Minibinder design review for the TRM112-like protein

The target was the metazoan multifunctional methyltransferase subunit TRM112-like protein.

Target sequence: MRLLTHNMLKSHVKGVKNGFPLAIEAQDVQVCEVDFNPEFISRMIPKLEWEALVQAAQQIGHGQDLPTQLAEGYESDNDFLKKAHHVLLEVEVQEGQLICPETGRKFPVTNGIPNMLLNDDEV

Starting minibinder: GKKSKKEAMLDLIVETVHQFKGEYQSSAPETDSKADIKMDIEVLEDFVKDLEEMMADDSDNDPELDKRVAKQYKITKKLLKLYKKMLAAQ

All structures and binding effects described here were predicted, and none was measured.

Trial 1 made A8L+A28N in the starting binder, the initial reference. A8, in helix 1, lay against target V34, and loop residue A28 against target H12. The variant scored far below the reference. L8 still met V34, but N28 lost H12, and binder K3 lost its backbone hydrogen bond to target E33. The bulkier leucine may have displaced the binder's N-terminus, though either mutation could have been responsible.

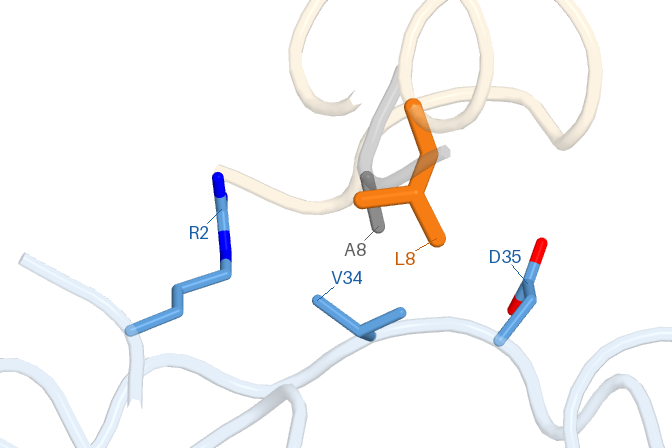
A8L, with the old side chain gray, the new one orange and target R2, V34 and D35 blue. Only one of the repeated predictions is pictured each time, with dashes for its possible hydrogen bonds; the description keeps to bonds found in a majority of the models.

Trial 2 tested G22Q+D32F. G22, in helix 1, had no stable contact, and loop residue D32 only grazed target K10 and H12. The pair was computed to be strongly favorable and became the reference. Q22 lay against target M116 and L117 and hydrogen-bonded to the M116 backbone, while F32 rested on H12. Both plausibly added interface at underused positions, but their contributions were not separated.

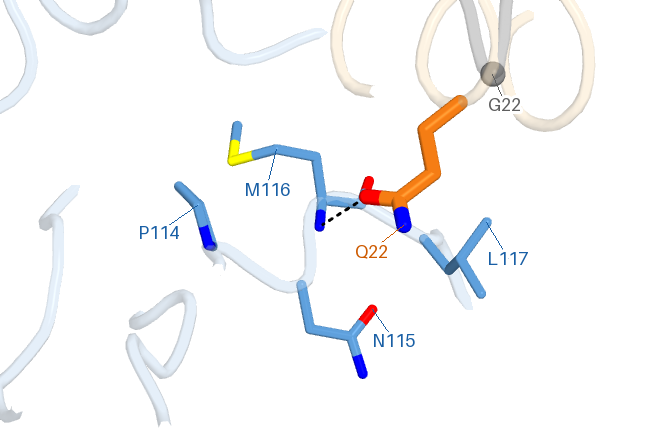
G22Q beside target P114, N115, M116 and L117.

Trial 3 introduced E15N+T16F in helix 1. E15 touched target M1, formed a salt bridge with R2, and hydrogen-bonded to T5 and the R2 backbone. Binder T16 also bonded to target T5. This design scored far below the reference. N15 hardly reached R2, while F16 covered target L4, T5 and M8. The short, neutral asparagine probably could not replace the glutamate's polar network.

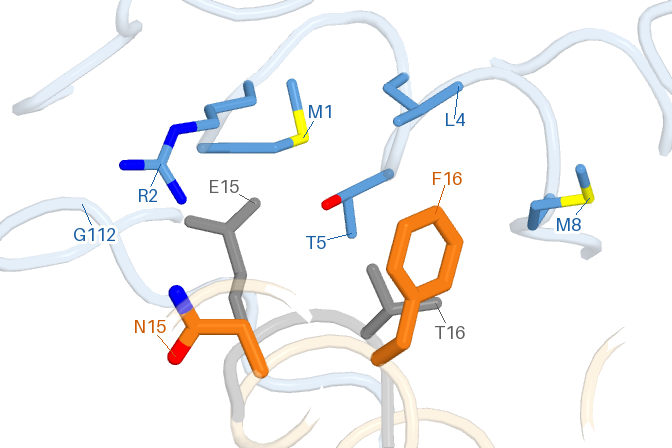
E15N+T16F near target M1, R2, L4, T5 and M8.

Trial 4, E15W+F32N, replaced the same glutamate and the phenylalanine on target H12. It was computed to be strongly unfavorable. The binder shifted its pose, with W15 against target R2, L4 and L89, and N32 only brushing H12. Aromatic bulk seemed a poor substitute for the salt bridge, although losing F32 may also have mattered.

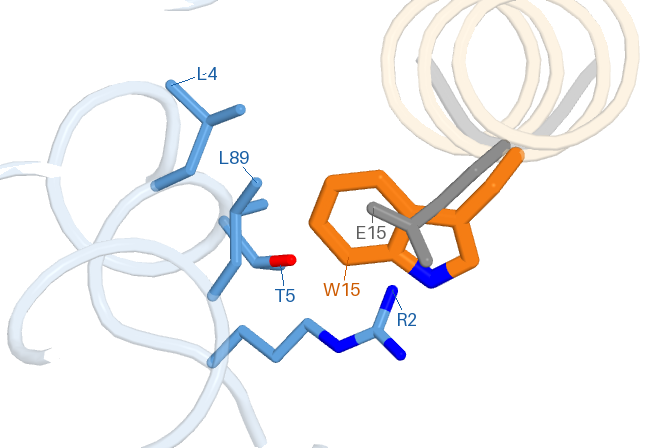
E15W near target R2, L4, T5 and L89, with the old binder overlaid on the new pose.

Trial 5 combined L12I+E15G+Q19F in helix 1. L12 sat among target R2, L4, F40 and L89, and E15 held the target's N-terminus. Q19 touched target T5, L9 and P114 and bonded to the P114 backbone. The combination scored far below the reference. I12 lost L4, G15 made no lasting contact, and F19 kept the glutamine's neighbors without its hydrogen bond. Removal of E15 was again the likeliest cause.

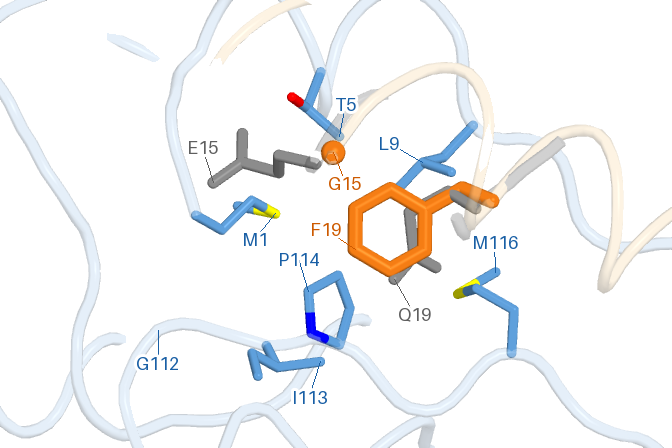
E15G+Q19F near target M1, T5, L9 and P114.

Trial 6 made L12I+E23Q, changing that leucine and a helix 1 glutamate that touched target H12 and bonded to the K10 backbone. It scored above the reference and replaced it. I12 kept target R2, F40 and L89, and Q23 hydrogen-bonded to H12. That bond may have helped, though neither mutation was isolated. The result also made L12I an unlikely explanation for trial 5.

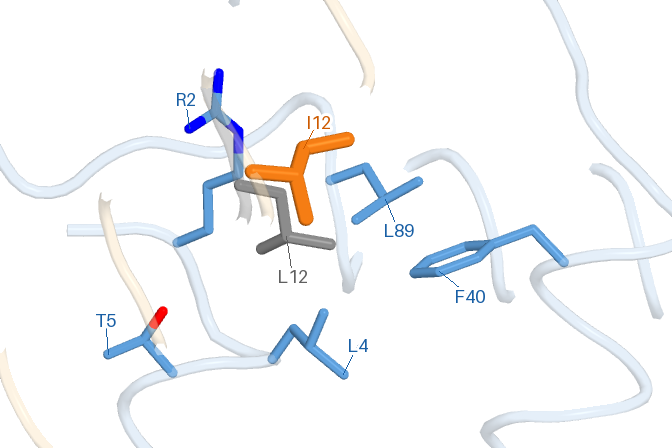
L12I among target R2, L4, F40 and L89.

In trial 7, T16Q+V43Q changed the threonine bonded to target T5 and a helix 2 valine nestled against target M8, M44 and K47. The change was computed to be unfavorable. Q16 touched T5 and M8 without the hydrogen bond, and Q43 traded its packing for a bond to K47. Polar amides probably suited this methionine-rich patch poorly.

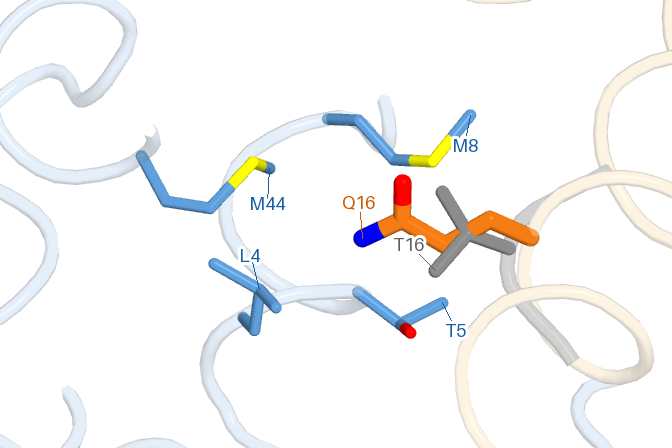
T16Q near target L4, T5, M8 and M44.

Trial 8 tested T31I+D36T. Loop residue T31 held target H12 through backbone and side-chain hydrogen bonds, and D36, in helix 2, formed a salt bridge with target K10. The variant scored below the reference. Both new residues still touched their partners but lost the polar interactions, suggesting that proximity alone was insufficient along this target loop.

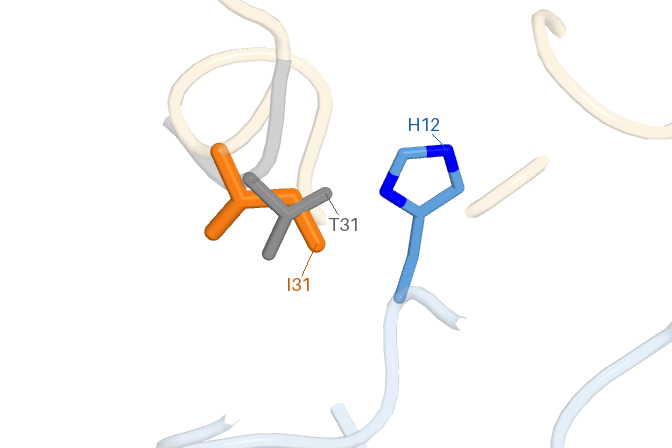
T31I beside target H12.

Trial 9, E15L+T31N, replaced the glutamate bonded to target R2 and T5 and the threonine bonded to target H12. The pair was computed to be strongly unfavorable. L15 lay against target M1, T5, I113 and P114, while N31 only skimmed H12 and a few other target residues. Nonpolar contact apparently did not make up for the two lost sets of polar bonds.

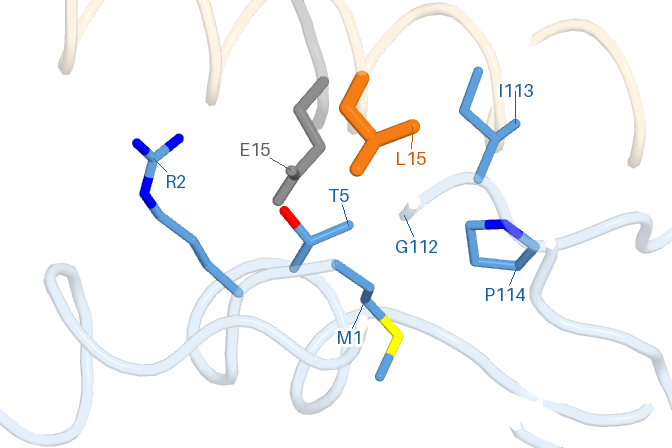
E15L near target M1, R2, T5, I113 and P114.

Trial 10 introduced A8Q+Q19A+D40K. A8 now only grazed target V34, Q19 touched target T5 and L9 and bonded to the P114 backbone, and D40, in helix 2, had no stable contact. This variant scored above the reference and was carried forward. Q8 met target V34 and D35 and bonded to the D35 backbone, K40 bonded to the backbone of target M8, and A19 kept only L9. The new backbone bonds may have outweighed the one lost, but no single mutation could be credited.

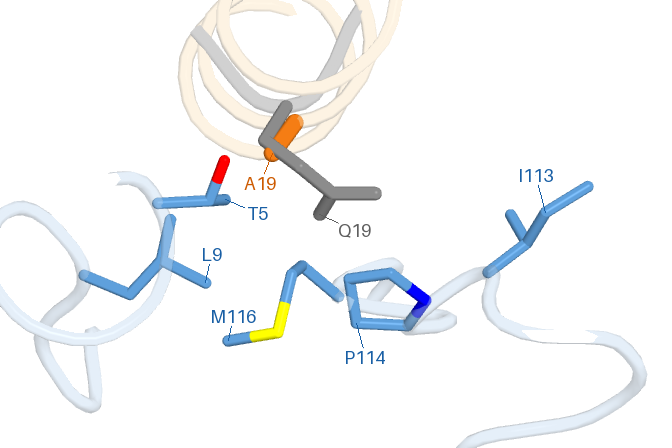
Q19A near target T5, L9 and P114.

Trial 11 made F32G+D36E+F47P. F32 rested on target H12, D36 paired with target K10, and F47, in helix 2, lay against target F40 and M44. The set was computed to be unfavorable. G32 and P47 made no stable contacts, and E36 exchanged the salt bridge for a hydrogen bond to H12. Losing two aromatic contacts was a likely cost, and proline may also have distorted the helix.

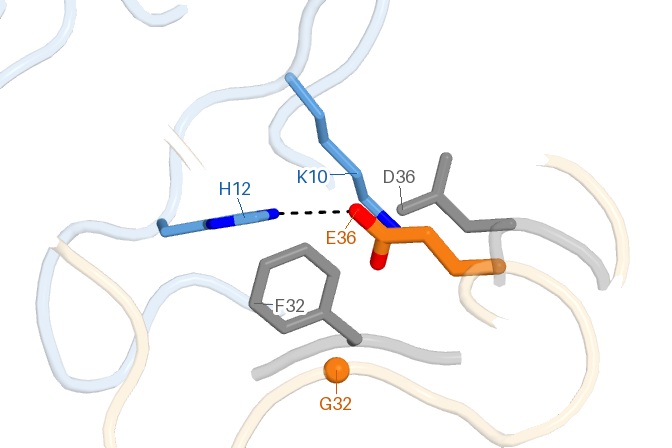
F32G+D36E beside target K10 and H12.

Trial 12 tested K2R+D36E, changing a loop lysine salt-bridged to target E33 and D35 and the aspartate paired with target K10. It scored about level with the reference, which was kept. Binder R2 preserved both salt bridges, as expected for a conserved charge, and E36 again touched K10 and bonded to target H12. This pointed to F32G or F47P as the liability in trial 11.

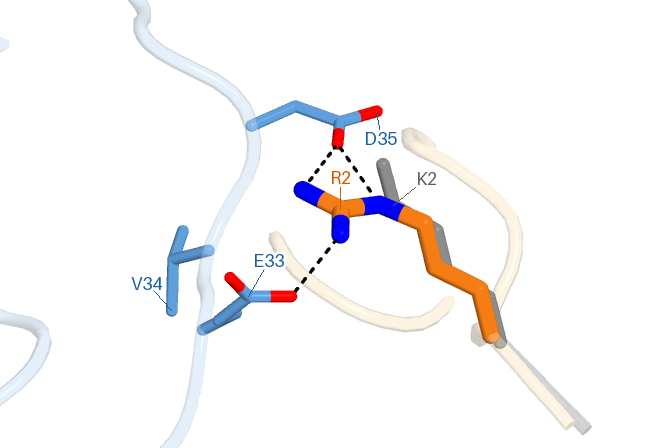
K2R beside target E33, V34 and D35.

Trial 13 made T16V+S26T in helix 1. T16 bonded to target T5, while S26 touched target L117 and L118 and bonded to the L118 backbone. The pair was computed to be neutral and was not adopted. T26 reproduced the serine's contacts, and V16 rested on T5 without a hydrogen bond, suggesting that this bond was dispensable.

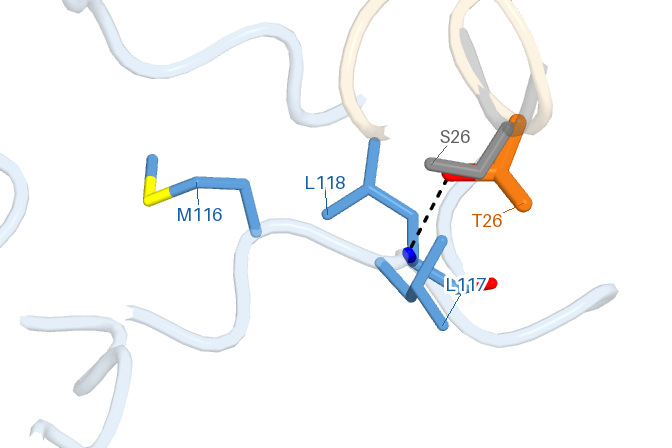
S26T beside target M116, L117 and L118.

In trial 14, Q8S+T16I replaced the glutamine on target V34 and D35 and the threonine on target T5. The design scored about the same as the reference, which stayed. S8 scarcely reached V34, while I16 packed against target L4, T5 and M8. Either both changes mattered little, or added nonpolar contact offset the loss at position 8.

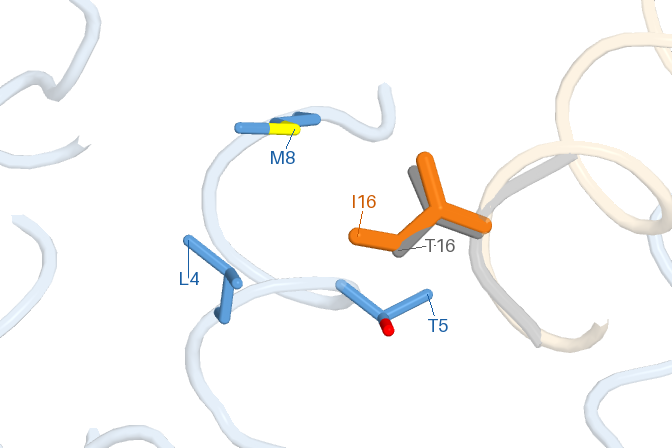
T16I near target L4, T5 and M8.

Trial 15, T31S+K81A, changed the threonine bonded to target H12 and a helix 3 lysine with no stable target contact. The computed effect was neutral, leaving the reference in place. S31 kept both hydrogen bonds, and A81 stayed off the interface. Together with trials 8 and 9, this suggested that the hydroxyl at position 31 mattered more than the methyl group.

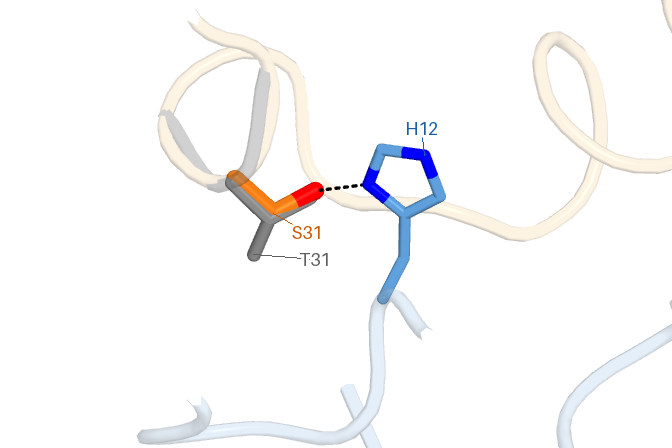
T31S beside target H12.

Trial 16 combined S26T+K81A, at the serine on target L117 and L118 and the same noncontacting lysine. It scored on a par with the reference and was not kept. T26 again preserved the packing and the bond to the L118 backbone, and A81 made no contact. Either small hydroxyl residue appeared to suit position 26.

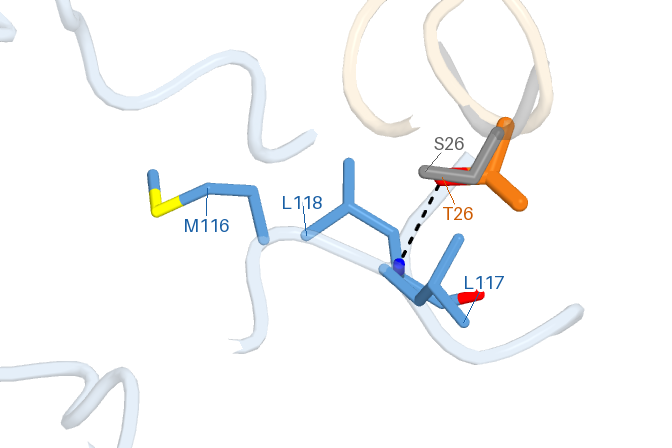
S26T with target M116, L117 and L118.

Trial 17 tested K2N+I12D. K2 formed salt bridges with target E33 and D35, and I12 sat against target R2, F40 and L89. The variant scored below the reference. N2 lost contact, and D12 gained a salt bridge to R2 but gave up F40 and L89. A charge beside that hydrophobic patch was probably costly, though the loss of the lysine's salt bridges may have contributed.

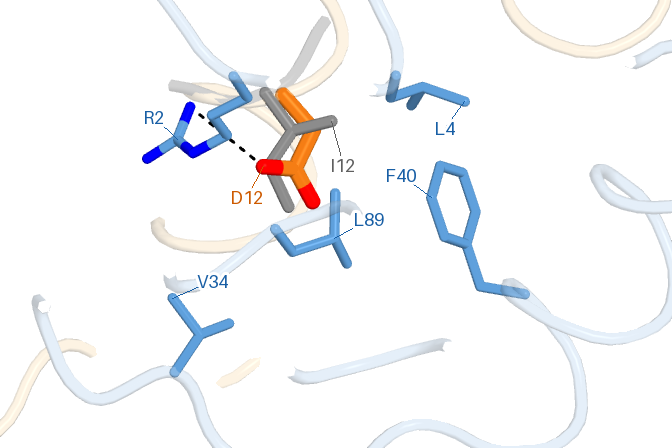
I12D among target R2, L4, V34, F40 and L89.

The best design was the reference established in trial 10. It carried A8Q+L12I+Q19A+G22Q+E23Q+D32F+D40K, scored far above the start and had a confidently predicted interface.

Final sequence: GKKSKKEQMLDIIVETVHAFKQQYQSSAPETFSKADIKMKIEVLEDFVKDLEEMMADDSDNDPELDKRVAKQYKITKKLLKLYKKMLAAQ

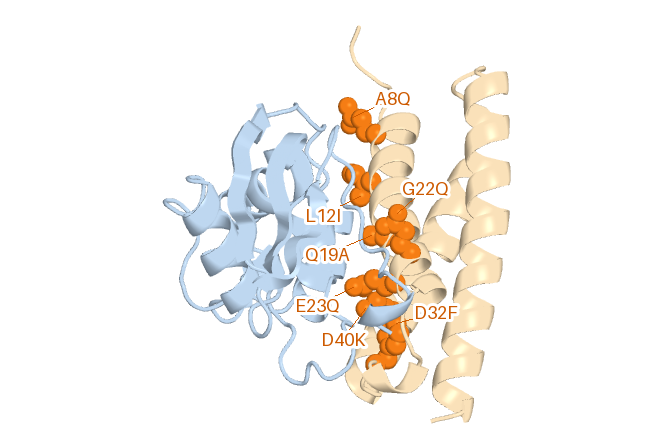
The final complex, with the target pale blue, the binder pale orange and side chains that differ from the start as orange spheres.

Overall, the predictions favored a glutamate at binder position 15, facing target R2 and T5. Every variant that replaced it scored far below its reference, although each also carried another mutation. Nearby, they favored hydrophobic side chains at binder positions 12, 43 and 47, over target M8, F40, M44 and L89. Position 16 accepted the beta-branched threonine, valine or isoleucine, and alanine sufficed at 19.

Around target H12, the favored binder had glutamine at 23, threonine or serine at 31 and phenylalanine at 32. Along target M116 to L118, it offered the backbone hydrogen-bonding partners through glutamine at 22 and serine or threonine at 26. Binder Q8 and K40 also bonded to target backbone, though those bonds were lost in neutral variants. Complementary charges completed the interface, with lysine or arginine at binder position 2 for target E33 and D35, and either acidic residue at 36 near target K10. Binder D46 and D50 paired with target R43 but were never varied. The predictions argued against trading the polar bonds at 15 or 31 for bulk, placing polar side chains at 12 or 43, and stripping the aromatic rings from 32 and 47.